Design review of a minibinder for a Capnocytophaga DUF3887 domain-containing protein

The target is a DUF3887 domain-containing protein from Capnocytophaga.

Target sequence: MVANMKQLLYLILILPLLAMTPPNKEAKQRKVVEEYVHTLLNTDEEILNIYENEDIQQIFPSFKLTRTYTKKEIDEIKESLLYIKQILQGHRYKILNFKEADKKLKTEGGAVASDRGDVYYIYDKDLKGVFFQAAVVVDDDNKIISIAIGMCFNPKRLCFLYL

Starting binder: SEEKRVIFLDITHNTRMLLRQADSPEDLQKAKAKVSELIDKYGLDELAKEVEKVFDEVIENGQDAEVAFERLLPVFARFENQ

Structure prediction before any mutation:
């Protein structure tokens, strides 16, 4: 009984503090994803001129770049950006969290999961009969750690390509 | 058409990504299977035949993934323009 009263009192004291906590993690992550997509669709020539590590971070400050990339790795990031931009440009899209995307893509085998962060799909509303998938992964620091889904050799059909 | 353009962007992108991961003839066989599966999902039977032929020739000749991709690019471009 005494232990139960202490637990109850602790909850009563904590619950008001939790209610005063700023709005949730997902709202912040969605803003990060929305800003990324907006930048991508409005940076035609800047993406073409990516040559060095600092060019990427200057254009996309929300990207989590934890190391210096080789020329080949920079080219791969640039190709992914151009690929996604070339498909989405001029299209209507909607940003879906993993749960929403998994339901939407049920006939395509569901959404691609990540064990490294929260998944957000950039769902193209204008494409019909095409199996394109665009998604990002956002970590707990509100940084983007992946911008692309691609085919990979493991038994999964699709994998995230991490930055 | 817009749909056709997107299809060939998707095929080219995923083929490049698989071939950048391919370091052996076994990897090239895996890449062949996955690219063929993608092309089949789009219903491009004639492209699938030509792509499989390129992979088979590269593998038979002991050539690497870079050669495979260099040969596949003009094939993708040709079928996109049909």
């Amino acid at each position: 009984m005494v232990a139960n009263m202490k637990q109850l009192l602790y909850l009563i004291l904590i619950l008001p503090l939790l209610a005063m906590t700023p709005p949730n993690k997902e709202a912040k992550q969605r803003k990060v994803v929305e800003e990324y997509v907006h930048t991508l669709l409005n940076t035609d020539e800047e993406i073409l001129n990516i040559y060095e590590n600092e060019d990427i971070q200057q254009i996309f400050p929300s990207f989590k770049l934890t190391r210096t990339y080789t020329k080949k790795e920079i080219d791969e990031i640039k190709e992914s950006l151009l690929y996604i931009k070339q498909i989405l440009q001029g299209h209507r899209y909607k940003i879906l969290n993993f749960k929403e995307a998994d339901k939407k893509l049920k006939t395509e085998g569901g959404a691609v999961a990540s064990d490294r962060g929260d998944v957000y799909y950039i769902y193209d509303k204008d494409l019909k009969g095409v199996f394109f998938q665009a998604a990002v992964v956002v970590d707990d620091d509100n940084k983007i750690i992946s911008i692309a889904i691609g085919m990979c050799f493991n038994p999964k059909r699709l994998c995230f390509l991490y930055l | 058409s817009e749909e056709k353009r997107v299809i060939f962007l998707d095929i080219t992108h995923n083929t490049r990504m698989l071939l950048r991961q391919a370091d052996s003839p076994e990897d090239l066989q895996k890449a062949k299977a996955k690219v063929s599966e993608l092309i089949d999902k789009y219903g491009l039977d004639e492209l699938a035949k030509e792509v499989e032929k390129v992979f088979d020739e590269v593998i038979e000749n002991g050539q690497d993934a870079e050669v495979a991709f260099e040969r596949l690019l003009p094939v993708f471009a040709r079928f996109e323009n049909q």

All structures and effects described here come from comparing computed models, and none is measured.

Trial 1. Following H13->M + L18->I, the complex shows severely impaired predicted binding relative to the reference (the best design so far, here the starting binder). Binder H13 lies against target Y83, and binder L18 against target M151, C152 and F153. The variant has no reliable binding pose, and the two mutations cannot be judged separately.

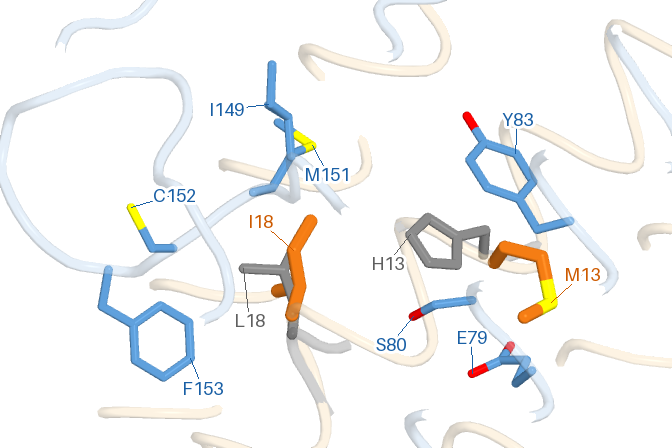
H13->M + L18->I overlaid on the earlier pose near target Y83 and M151 to F153, with old side chains gray, new ones orange and target residues blue. Throughout, dashed lines are the polar contacts of just the one model drawn; a bond that most other predictions lack is treated as absent in the text.

Trial 2. The substitution R20->S is predicted to underperform the reference by a wide margin. Arginine rests against target E76 and forms a salt bridge with it. Serine has neither the reach nor the charge, which may explain why the model cannot place this variant with confidence.

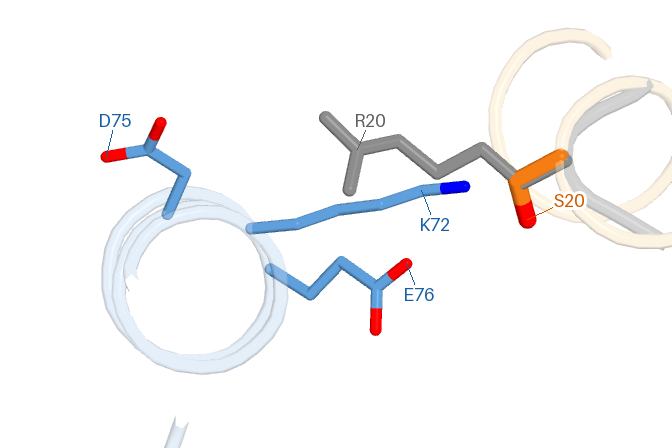
R20->S overlaid on the earlier pose near target K72, D75 and E76.

Trial 3. Modeling suggests that, upon E2->M + A22->I + L38->I, the binder loses much of its affinity. The isoleucines make fuller contact with target F153 and M151, but M2 gives up the hydrogen bond to target H91. Nearby, binder R5 loses its bond to the target Q86 backbone, and binder V6 leaves target L127. This end of helix 1 appears to loosen, though no single mutation can be blamed.

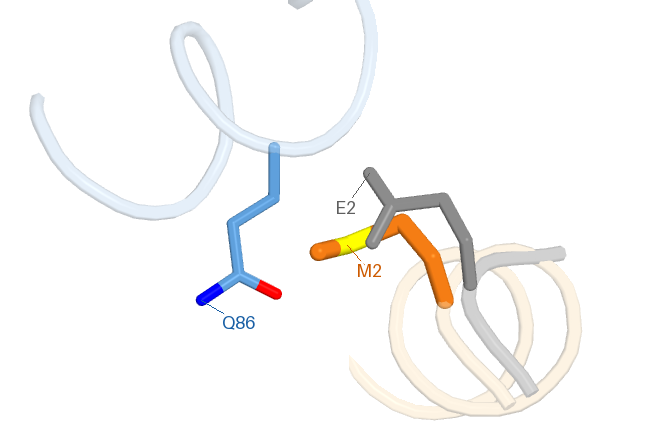
E2->M near target Q86, with the old binder overlaid on the new pose.

Trial 4. Taken alone, the Y42->S variant may well bind about as tightly as the reference, according to the model. Tyrosine touches target V130 and F131, while serine makes no lasting contact, so the ring seems dispensable. Small gains and losses along helix 1 may cancel, and the reference stays.

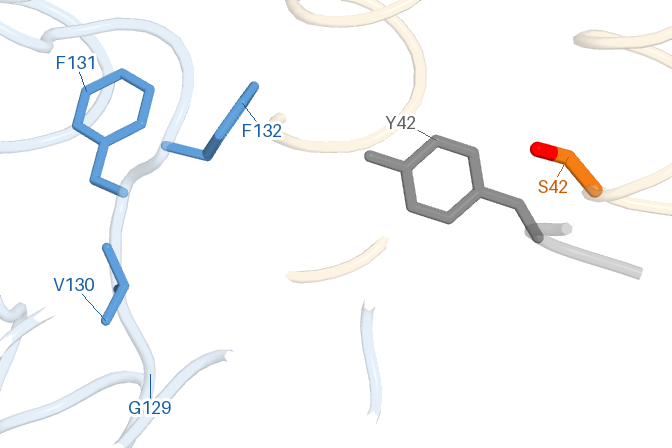
Y42->S beside target V130 and F131.

Trial 5. Following L9->Y + K34->R, the binder is expected to bind about as tightly as the reference, which is retained. Y9 keeps target I87 and exchanges Q86 for Y83, F131 and Q133. R34 keeps target M151, trades F153 for P155 and hydrogen-bonds to the C152 backbone. The pose shifts, costing binder V6 its packing and binder D10 its bond to target Y83, which plausibly offsets the gains.

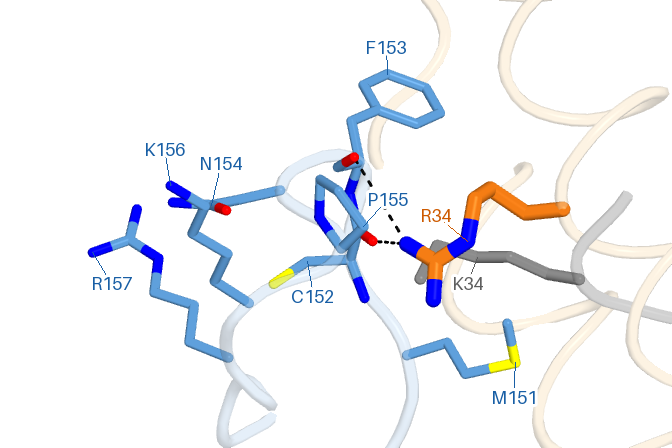
K34->R beside the target segment from M151 to R157.

Trial 6. After Q21->V, the modelled complex shows greatly impaired binding. Glutamine hydrogen-bonds to the target M151 backbone while leaning on F153. Valine is shorter and its side chain cannot make that bond, a likely reason that no dependable pose emerges.

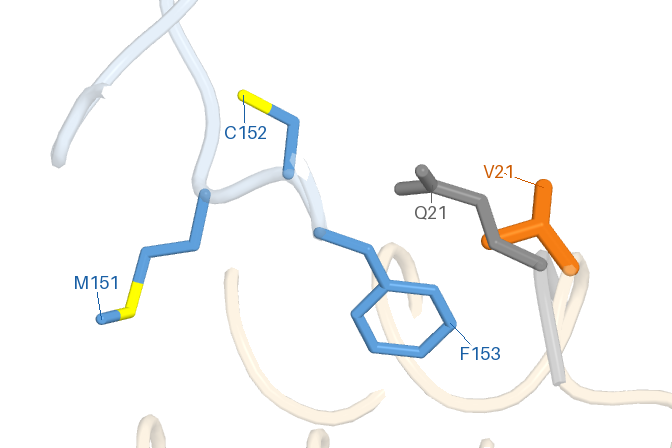
Q21->V overlaid on the earlier pose near target M151, C152 and F153.

Trial 7. The substitution N14->Y falls far short of the reference in predicted binding. Asparagine sits against target M151 and also bonds to its backbone. The variant's placement is uncertain, suggesting that a bulky ring cannot stand in for a small amide this close to the target's main chain.

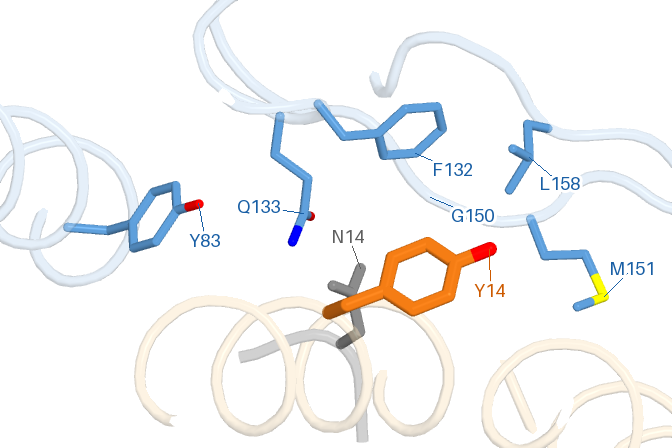
N14->Y among target Y83, Q133, G150 and M151.

Trial 8. Modeling suggests a large loss of affinity upon N14->F + R20->D, with no trustworthy pose. Phenylalanine cannot supply the side-chain bond to the target M151 backbone, and aspartate puts a negative charge where arginine pairs with target E76. Either could be responsible.

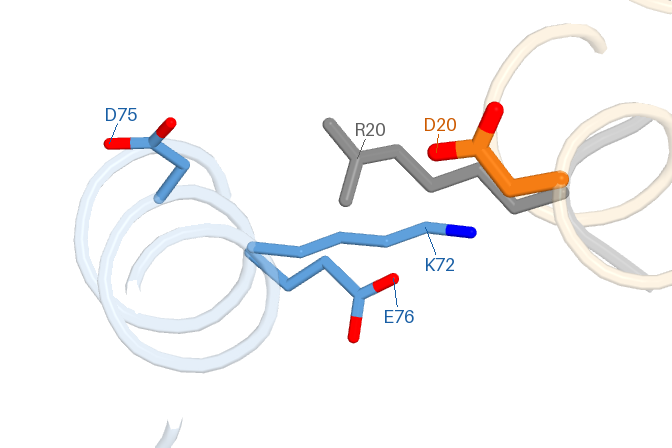
R20->D overlaid on the earlier pose near target K72, D75 and E76.

Trial 9. The M17->F + Y42->F variant may well bind more tightly than the reference, by prediction, and replaces it. M17 touches only target L161, whereas F17 spreads over A148, I149, G150, C159, F160 and L161. A broad ring suits this largely nonpolar strand surface, where glycine leaves room. F42 loses the tyrosine's contacts, so F17 is the likelier source of the gain, although it is not tested alone.

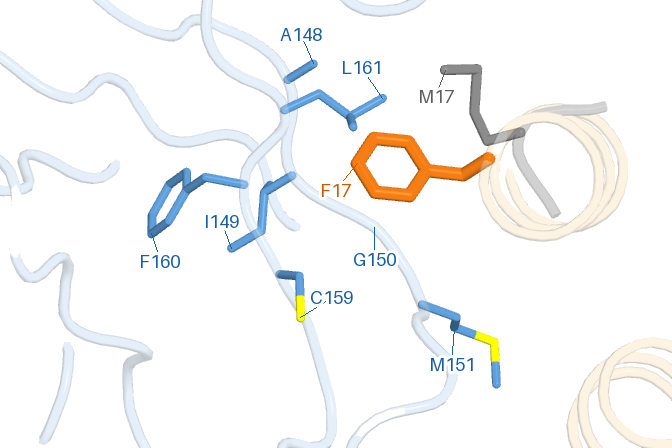
M17->F beside target A148 to M151 and C159 to L161.

Trial 10. Following K34->M, the binder is expected to bind more tightly, and the mutation is carried forward. In the reference, lysine touches only target M151, while methionine covers both M151 and F153. An uncharged, flexible chain probably suits these hydrophobic residues better. The gain comes despite lost salt bridges from binder R16 to target E79 and from binder E66 to target K72.

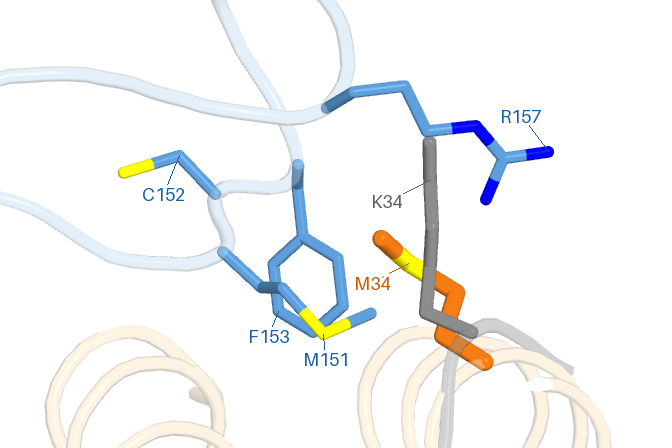
K34->M beside target M151, C152, F153 and R157.

Trial 11. After R20->Y + L38->H + A77->E, the complex shows improved predicted binding, and all three mutations enter the reference. R20 by now touches only target L161, whereas Y20 also lies against K72, E73 and E76 on the target helix. H38 keeps the leucine's contact with target M151, and position 77 has no stable contact before or after. The contacts point to Y20, but the trial does not isolate it.

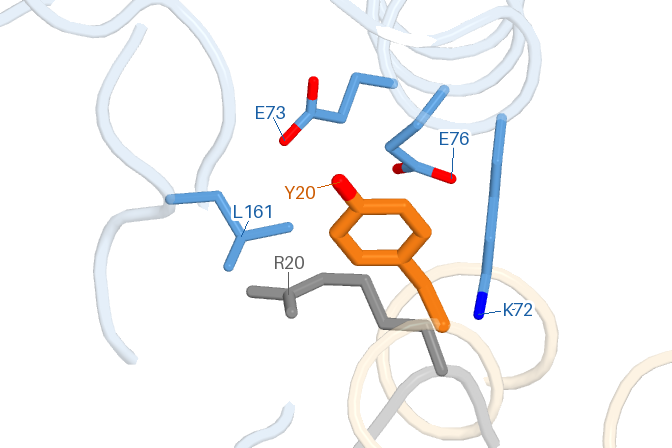
R20->Y beside target K72, E73, E76 and L161.

Trial 12. The substitution V35->Q is predicted to underperform the reference. Both side chains only graze target M151, and a salt bridge even appears between binder E37 and target R157. The contacts do not explain the decline.

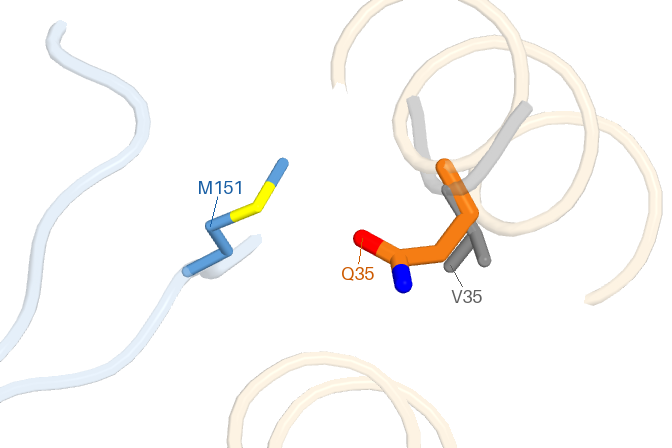
V35->Q near target M151.

Trial 13. Modeling suggests that, upon Y20->L, the binder loses a great deal of affinity. Leucine keeps target E76 but misses K72, E73 and L161. Binder F17 also loses target A148, and binder Q21 loses target L161. Hydrophobicity alone seems insufficient here, where tyrosine offers more reach and a polar tip beside charged residues.

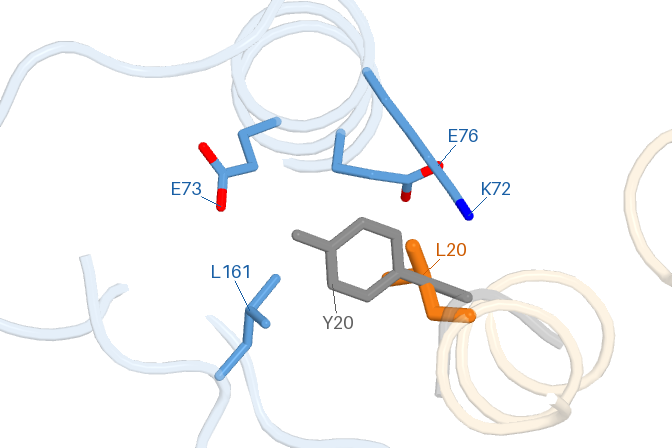
Y20->L beside target K72, E73, E76 and L161.

Trial 14. The E2->K + V6->I + Y20->E variant may well bind far less tightly than the reference, the model indicates. K2 preserves the bond to target H91, and I6 keeps target I87 and L127 but loses V130. E20 touches only target E76, bringing like charges together, and binder R16 loses its salt bridge to that residue. Repulsion is a plausible cause, though the other mutations may contribute.

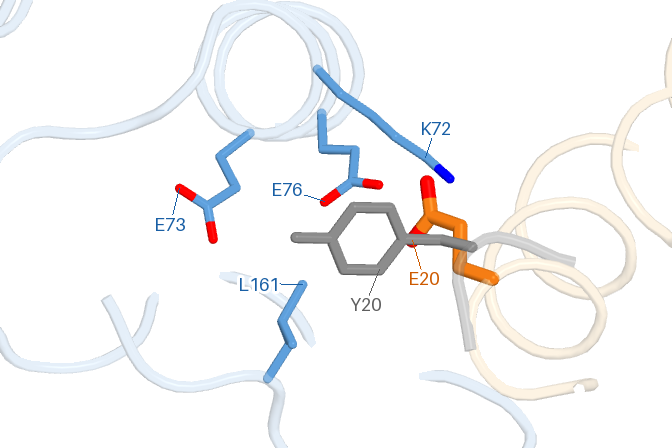
Y20->E beside target K72, E73, E76 and L161.

Trial 15. Following M34->R, the binder is expected to bind about as tightly as the reference, so M34 stays. Arginine gives up packing on target M151, F153 and K156 for contact with P155 and hydrogen bonds to the C152 and N154 backbones. The polar contacts apparently compensate for the lost nonpolar ones.

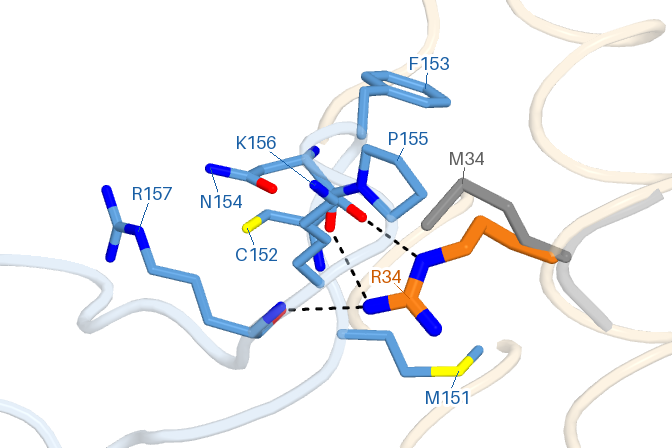
M34->R beside the target segment from M151 to R157.

Trial 16. After R5->E + L18->D + Y20->F, predicted binding is severely impaired and the pose is unresolved. In the reference, R5 bonds to the target Q86 backbone, L18 covers target M151 to F153, and Y20 spans target K72, E73, E76 and L161. Placing a charge in the hydrophobic site of L18 looks costly, but its effect cannot be separated from the charge reversal at 5 or the missing hydroxyl at 20.

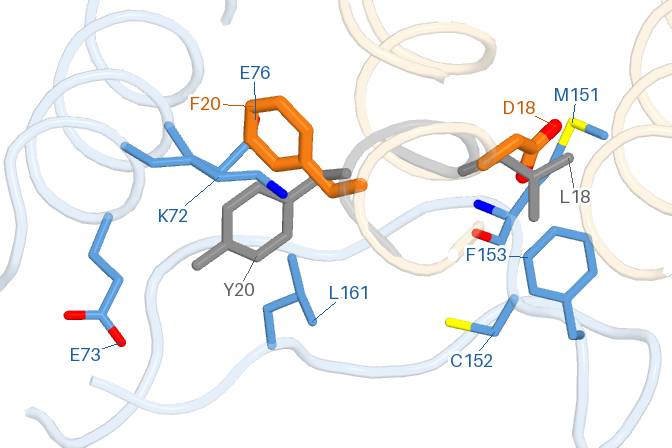
Y20->F + L18->D overlaid on the earlier pose near target K72, E73, E76, L161 and M151 to F153.

The best design is the one from trial 11, carrying M17->F + R20->Y + K34->M + L38->H + Y42->F + A77->E. It has a confidently modelled interface and is predicted to bind far better than the starting binder.

Final binder: SEEKRVIFLDITHNTRFLLYQADSPEDLQKAKAMVSEHIDKFGLDELAKEVEKVFDEVIENGQDAEVAFERLLPVFERFENQ

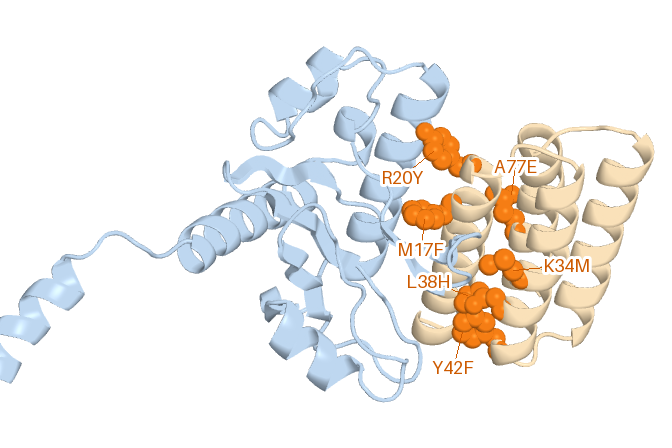
The final complex, with the target pale blue, the binder pale orange and the side chains that differ from the start as orange spheres.

The predictions favor a binder that grips the target's A148 to F153 segment with both backbone hydrogen bonds and nonpolar packing. On binder helix 1, that means the amides N14 and Q21 bonding to the target M151 backbone, an aromatic ring at 17 over target G150 and L161, and a hydrophobic L18 against target M151 to F153. Binder position 20 favors a long side chain with a polar end, such as tyrosine, facing target K72 to E76. On binder helix 2, position 34 takes methionine for packing or arginine for backbone bonds, while position 42 needs no ring. Binder E2, R5, V6 and L9 hold the other end of the interface around target Q86, I87, H91 and L127, although none is tested alone.

In the binder, the predictions argue against tyrosine at 14, valine at 21, glutamine at 35, and serine or leucine at 20. Acidic residues at 18 or 20 and phenylalanine at 14 also look unfavorable, on the weaker evidence of combined mutations.